# Substitutions in a minibinder against L-fucose mutarotase

A phenylalanine projecting from a helix of L-fucose mutarotase marked the binding site, with acidic and basic side chains nearby. All structures and effects on binding were computed rather than measured.

Target sequence: MLLTELLHPGILEALAGSGHGARVLLADGHYPASTATGEWARTVHLNLRPGVLDVTTVLDVLLRAIPVESAQVMVPPEGEPEPPAIAEYRARLAPAPVETLGRFEFYDAARSSDLALAIVTADIRTYANLLLTIGVRAEGTLTPR

Starting binder sequence: DLFDENEDEFYAGARRIRRIKDPAKKKELSREFNALVSRLERNRKGEKAREAMAELDEVMKKV

Here is the predicted structure of the unmutated complex.
Amino acid sequence: MLLTELLHPGILEALAGSGHGARVLLADGHYPASTATGEWARTVHLNLRPGVLDVTTVLDVLLRAIPVESAQVMVPPEGEPEPPAIAEYRARLAPAPVETLGRFEFYDAARSSDLALAIVTADIRTYANLLLTIGVRAEGTLTPR
Amino acid sequence: DLFDENEDEFYAGARRIRRIKDPAKKKELSREFNALVSRLERNRKGEKAREAMAELDEVMKKV
Repeated sequence: MLLTELLHPGILEALAGSGHGARVLLADGHYPASTATGEWARTVHLNLRPGVLDVTTVLDVLLRAIPVESAQVMVPPEGEPEPPAIAEYRARLAPAPVETLGRFEFYDAARSSDLALAIVTADIRTYANLLLTIGVRAEGTLTPR
Repeated sequence: DLFDENEDEFYAGARRIRRIKDPAKKKELSREFNALVSRLERNRKGEKAREAMAELDEVMKKV
């Protein structure tokens, strides 16, 4: 077992082959991953049973492995309360900007050729989908003091 | 129903709105678009559905 937080071989492979501006979808259990993902994206299924592994847990692990420069979330129409999952993402991603998208705007963004990886979870929360854009690694991280 | 029959139009509309360069125009039209798609999903048939589609077509003319 590696000493790193991220161990999943498929996720590691996809991220190692990715770079600045590549996108990573973290899909909740409701997301239509078979039709609303990029043609070139690798899809990884973590959806063993409802609620066992949520998007927030996957996000915590990914943030140990990749720099994130921005994110997008799916929101319900105006007049509905903000989904609780989004506050969790904003807290973890600050100061990276988080843009809100309607359902078909999110689907269109996730179908981009920039999507490198789709991680399908069994998160039971509605509107828990998260789209990350990989940033640039900080200089000097190769020789920490 | 009209919601399922127009899924390709929702994708095309969303893409056109995301390409808008003026942030204020983009935000306004995105809000109108998403509200109408949601209204059509709740009322997929009949006069209410046709009204929602007609209003959506008017929003897309502004894009």

In the starting complex, target Phe104 was surrounded by Phe3, Glu7, Phe10, Tyr11 and Ala14 of binder helix 1 and Val37 of helix 2. Each candidate carried substitutions in the incumbent, the best binder up to that point.

## 1. Glu7Ile/Glu32Gln

Following Glu7Ile/Glu32Gln, the complex was predicted to be more stable, and both substitutions were retained. Ile7 lay against target Phe104 as glutamate had, plausibly offering the ring a more hydrophobic neighbour. Position 32 had no persistent target contact in either form, and binder Ser38 lost contact with target Pro77.

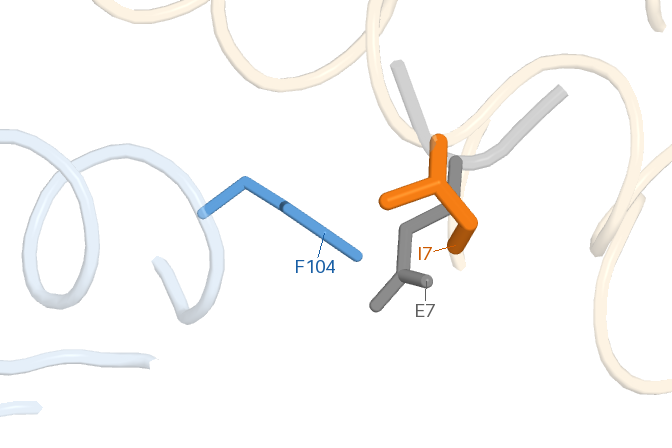
Glu7Ile beside target Phe104, with the old side chain gray, the new one orange and the target blue. Each close-up shows one of several predicted models, with close polar atoms joined by dashes; only those that persist from model to model count as bonds in the text.

## 2. Lys25Arg/Ser30Arg/Val63Met

With Lys25Arg/Ser30Arg/Val63Met acquired, the complex was expected to be more stable, and this candidate became the incumbent. On helix 2, Arg30 replaced serine's hydrogen bond to target Glu105 with packing and a salt bridge, while positions 25 and 63 stayed outside the interface. Binder Arg18 left the vicinity of target Ala109 and the like-charged target Arg23, and binder Asn34 lost its hydrogen bond to Glu105. No single substitution could be credited.

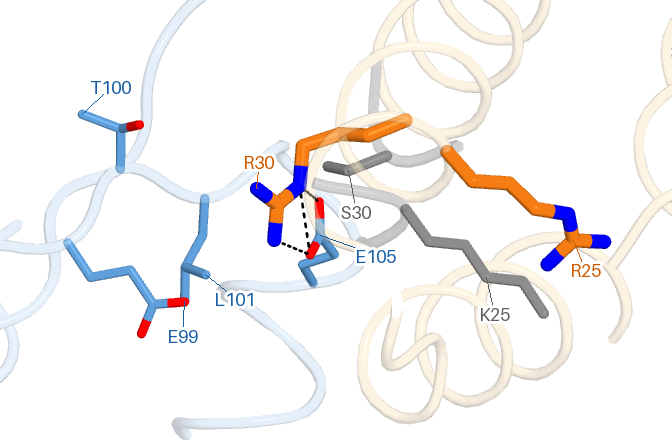
Ser30Arg and Lys25Arg with target Glu99, Thr100, Leu101 and Glu105.

## 3. Arg30Glu/Ala35Gly/Ser38Phe

The binder with Arg30Glu/Ala35Gly/Ser38Phe was predicted to bind far less avidly than the incumbent. It could not be placed reliably. Glu30 may have been repelled by target Glu105, arginine's former partner. At positions 35 and 38, which had only grazed target Pro77, glycine may have loosened the helix and phenylalanine caused crowding.

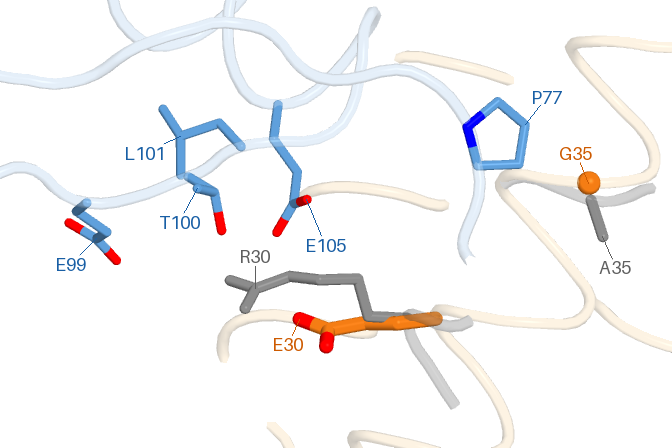
Arg30Glu and Ala35Gly with target Pro77, Glu99 and Glu105.

## 4. Arg30Asn/Glu41Ile

Benchmarked against the incumbent, Arg30Asn/Glu41Ile ranked far lower for predicted binding. Two salt bridges disappeared, from Arg30 to target Glu105 and from Glu41 to target Arg103. The binder sat differently, with Asn30 against target Pro77 and Ile41 against target Pro32, suggesting that the polar contacts had helped orient helix 2.

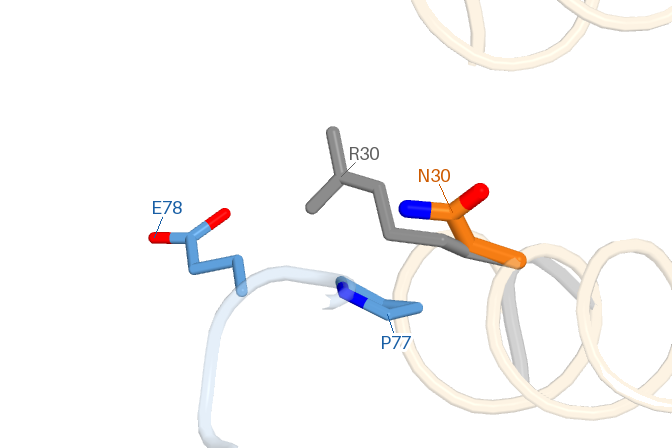
Arg30Asn near target Pro77 and Glu78, with the old binder superposed on the new pose.

## 5. Ile17Leu/Glu41Asp

Ile17Leu/Glu41Asp was expected to come out ahead of the incumbent if tested, and was carried forward. Leu17 on helix 1 rested against target Glu105, which isoleucine had scarcely reached. The shorter Asp41 kept the salt bridge to target Arg103, and binder Asn34 regained its hydrogen bond to Glu105. Either substitution could have improved the fit.

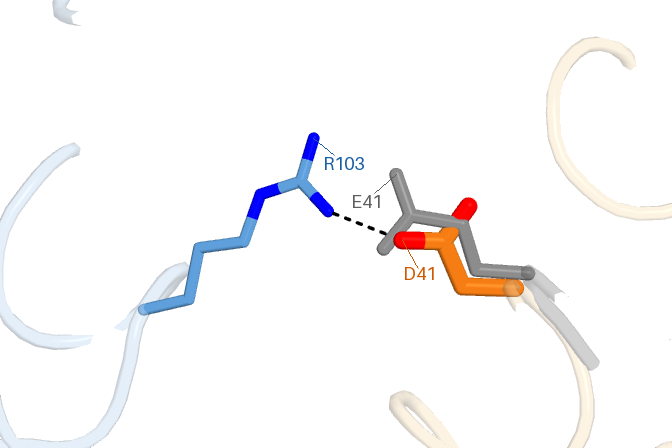
Glu41Asp with target Arg103.

## 6. Phe10Ile/Ala14Leu/Asn34Met

Following Phe10Ile/Ala14Leu/Asn34Met, the modelled complex was far less stable. No dependable binding geometry emerged. Phe10 and Ala14 had flanked target Phe104, so removing one ring and enlarging its small neighbour may have spoiled that fit. Methionine also lacked the amide through which Asn34 had bonded to target Glu105.

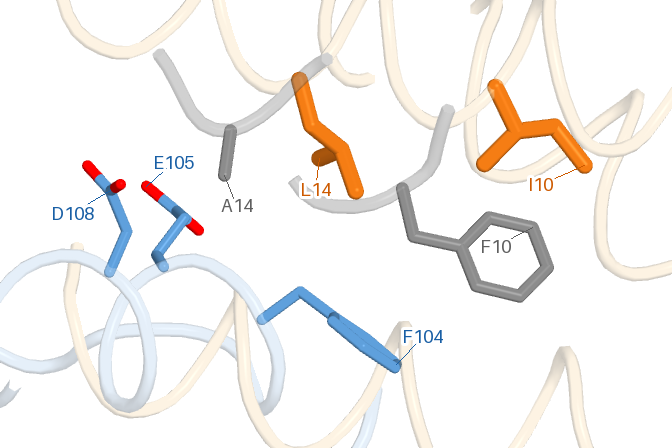
Ala14Leu and Phe10Ile, superposed on the incumbent's pose, with target Phe104, Glu105 and Asp108.

## 7. Phe3Ile/Arg15Gln

Once the binder acquired Phe3Ile/Arg15Gln, the complex was predicted to be much less stable. Ile3 still met target Phe104, although without an aromatic ring. Neutral Gln15 only brushed target Asp108, where arginine had formed a salt bridge, and binder Arg44 approached the like-charged target Arg103. Poorer packing and charge matching may both have contributed.

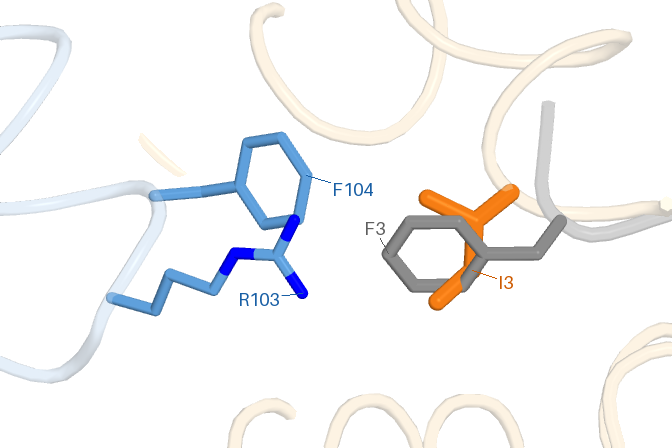
Phe3Ile with target Arg103 and Phe104.

## 8. Leu17Phe/Arg31Tyr

The Leu17Phe/Arg31Tyr binder was expected to bind far less avidly than the incumbent. Its position on the target was uncertain. Tyrosine could not reproduce the salt bridge from Arg31 to Glu78 in a target loop, and phenylalanine added bulk where Leu17 had met target Glu105.

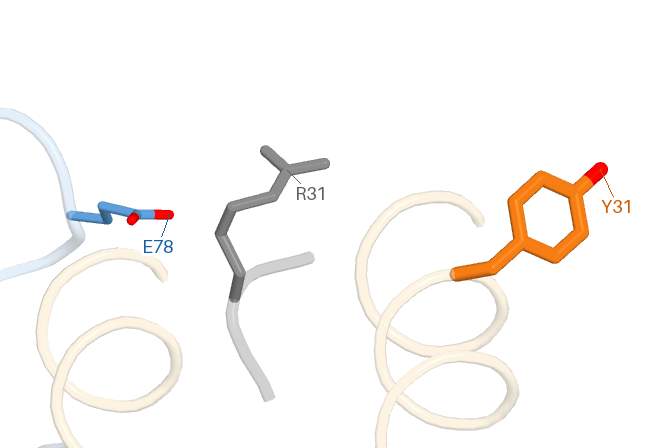
Arg31Tyr, superposed on the incumbent's pose, with target Glu78.

## 9. Phe10Leu/Leu17Phe/Arg18Ser

Compared with the incumbent, Phe10Leu/Leu17Phe/Arg18Ser ranked far lower for computed binding. Leu10 and Phe17 preserved contact with target Phe104 and Glu105, respectively, but Ser18 lost arginine's salt bridge to target Asp108. That loss was a plausible cause, although the two hydrophobic replacements may also have fitted less well.

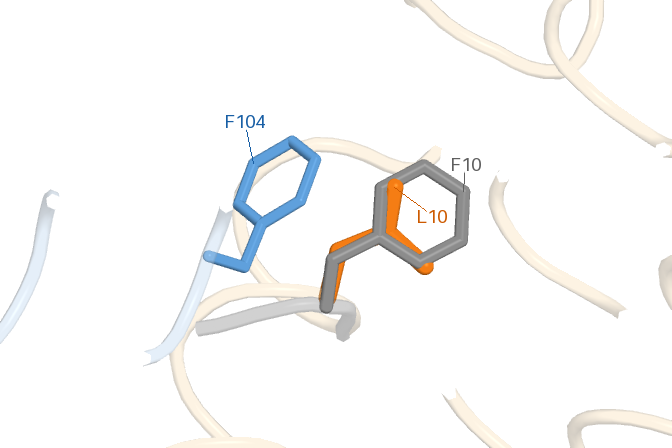
Phe10Leu with target Phe104.

## 10. Tyr11Val/Ala35Ile

If tested, Tyr11Val/Ala35Ile was expected to fall far behind the incumbent. Val11 still contacted target Phe104, Tyr107, Asp108 and Arg111 but lost tyrosine's hydrogen bond to Arg111. Position 35 remained at the fringe of target Pro77. Binder Arg30 lost its salt bridge to target Glu99, and binder Asn34 its bond to target Glu105. A new salt bridge from binder Asp8 to Arg111 and packing of binder Arg18 against Glu105 apparently did not compensate.

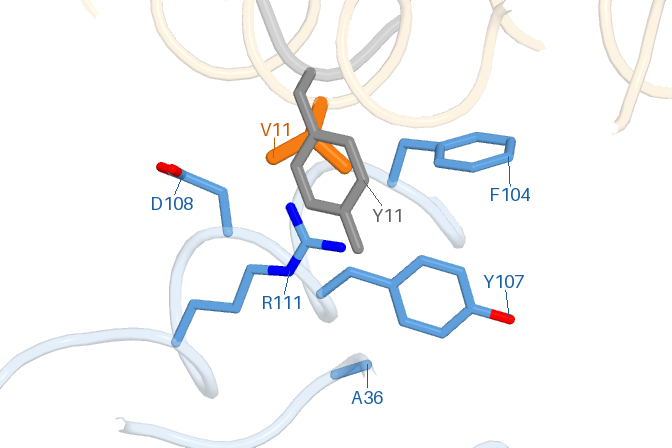
Tyr11Val with target Ala36, Phe104, Tyr107, Asp108 and Arg111.

## 11. Tyr11Pro/Arg30Ala

Following Tyr11Pro/Arg30Ala, the complex was computed to be less stable. Of tyrosine's target partners, Pro11 kept only Phe104, while Ala30 gave up salt bridges to target Glu99 and Glu105. Binder Ile7 and Arg15 also disengaged from target Phe104 and Asp108, respectively, consistent with proline disturbing helix 1.

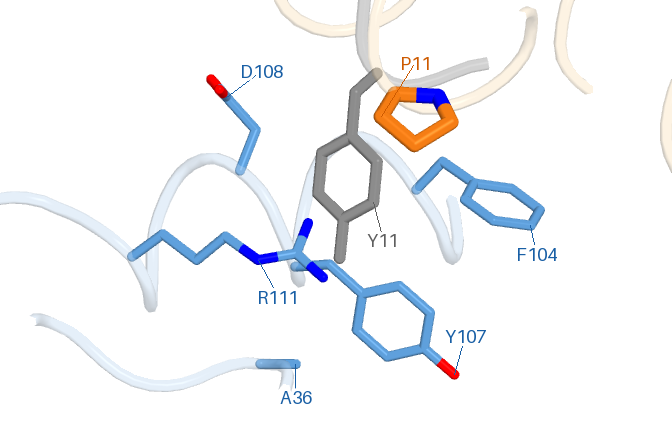
Tyr11Pro with target Ala36, Phe104, Tyr107, Asp108 and Arg111.

## 12. Leu17Tyr/Arg31Tyr

With Leu17Tyr/Arg31Tyr in the binder, the complex was expected to be far less stable. No reliable arrangement was found. As in candidate 8, an aromatic residue replaced the leucine beside target Glu105 while target Glu78 lost its arginine partner, so the two effects could not be separated.

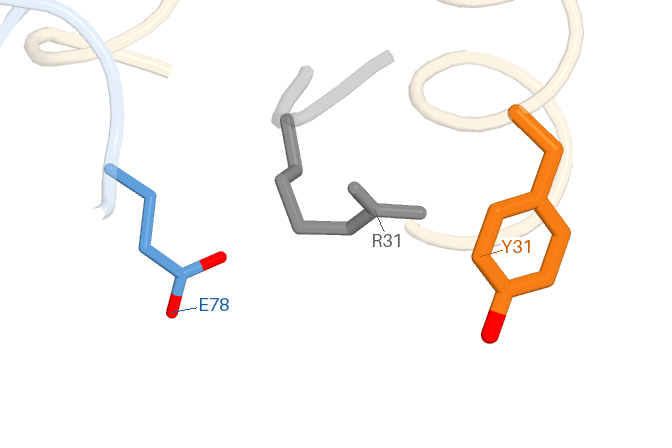
Arg31Tyr, overlaid on the incumbent's pose, beside target Glu78.

## 13. Ile7Glu/Leu17Ile/Arg30Ser

The binder with Ile7Glu/Leu17Ile/Arg30Ser was predicted to bind about as avidly as the incumbent, which was kept. Glu7 only skimmed target Phe104, Ile17 still lay against target Glu105, and Ser30 offered Glu105 a hydrogen bond in place of arginine's salt bridges. Binder Arg15 also lost its bridge to target Asp108. These three reversions suggested that Ile7, Leu17 and Arg30 were dispensable in this background, although the contacts did not explain why.

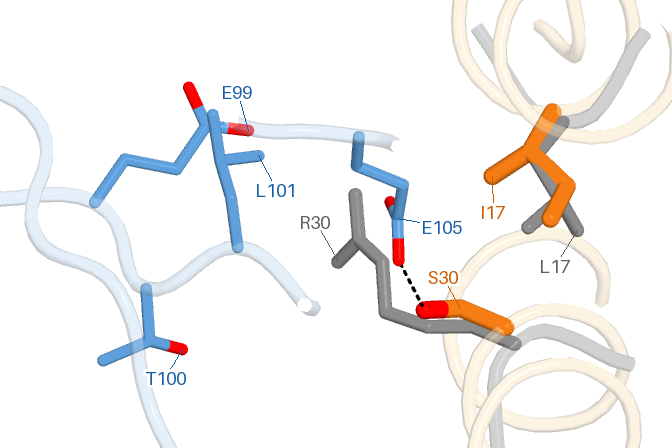
Arg30Ser and Leu17Ile with target Glu99, Thr100, Leu101 and Glu105.

## 14. Ala14Leu/Arg15Lys

Benchmarked against the incumbent, Ala14Leu/Arg15Lys ranked far lower for modelled binding. The binder found no well-defined placement. Lysine preserved the charge that had paired with target Asp108, albeit with shorter reach, whereas leucine enlarged a side chain tucked against target Phe104 and Glu105. Crowding would also fit candidate 6, but Ala14Leu was never examined alone.

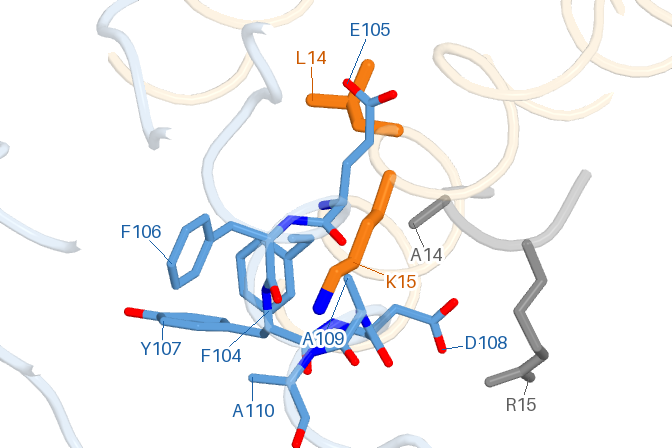
Ala14Leu and Arg15Lys, superposed on the incumbent's pose, with target Phe104 through Ala110.

## 15. Arg31Asn/Asn34His

Arg31Asn/Asn34His was predicted to come out far behind the incumbent. Its binding mode remained unresolved. Asn31 lacked the charge that had engaged target Glu78, and the larger His34 may have been unable to reproduce asparagine's hydrogen bond to target Glu105.

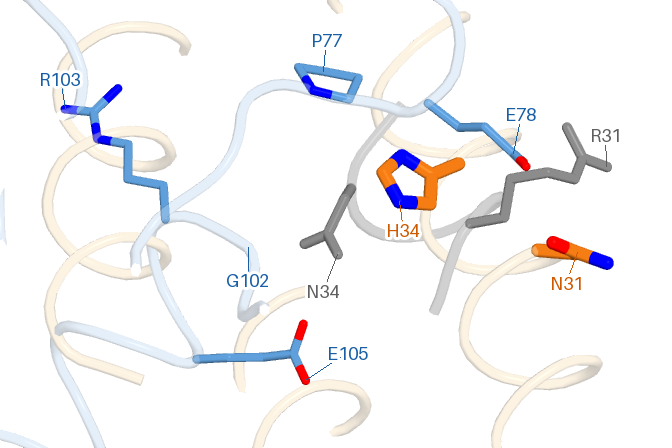
Asn34His and Arg31Asn, superposed on the incumbent's pose, with target Pro77, Glu78, Arg103 and Glu105.

## 16. Ile7Tyr/Ser38Leu

Following Ile7Tyr/Ser38Leu, the complex was predicted to be less stable. Tyr7 lay against target Phe104 and Leu38 against target Pro77, as their smaller predecessors had, so the contacts did not account for the decline.

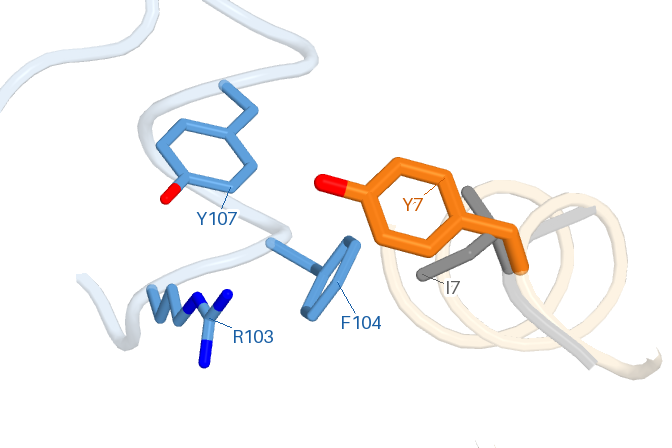
Ile7Tyr with target Arg103, Phe104 and Tyr107.

## The resulting design and the target's preferences

Candidate 5 was the best design, with a confidently modelled interface and far better predicted binding than the start. It carried Glu7Ile/Ile17Leu/Lys25Arg/Ser30Arg/Glu32Gln/Glu41Asp/Val63Met.

Final binder sequence: DLFDENIDEFYAGARRLRRIKDPARKKELRRQFNALVSRLDRNRKGEKAREAMAELDEVMKKM

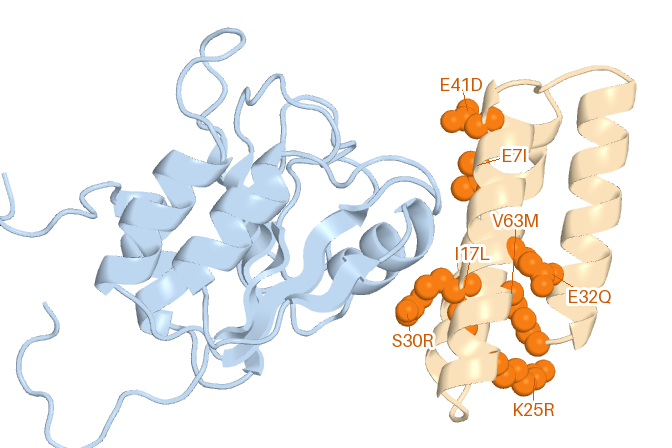
The final complex, with the target pale blue, the binder pale orange and side chains differing from the start as orange spheres.

Because substitutions always came in groups, preferences at single positions remained inferences. The predictions favored a hydrophobic enclosure for target Phe104, built from aromatic residues at binder positions 3, 10 and 11, a small alanine at 14 and the never-varied Val37. Around it, they favored complementary polar groups: binder Arg15 and Arg18 toward target Asp108, Arg31 toward target Glu78, Asn34 toward target Glu105 and Asp41 toward target Arg103.

Binder positions 7, 17 and 30 allowed some latitude, with glutamate, isoleucine and serine together serving about as well as isoleucine, leucine and arginine. The predictions disfavored combinations that added bulk at 14 or 38, placed an aromatic ring at 7 or 17, put an acid at 30, removed the aromatics around Phe104, or neutralized binder positions 15, 18, 31 or 41.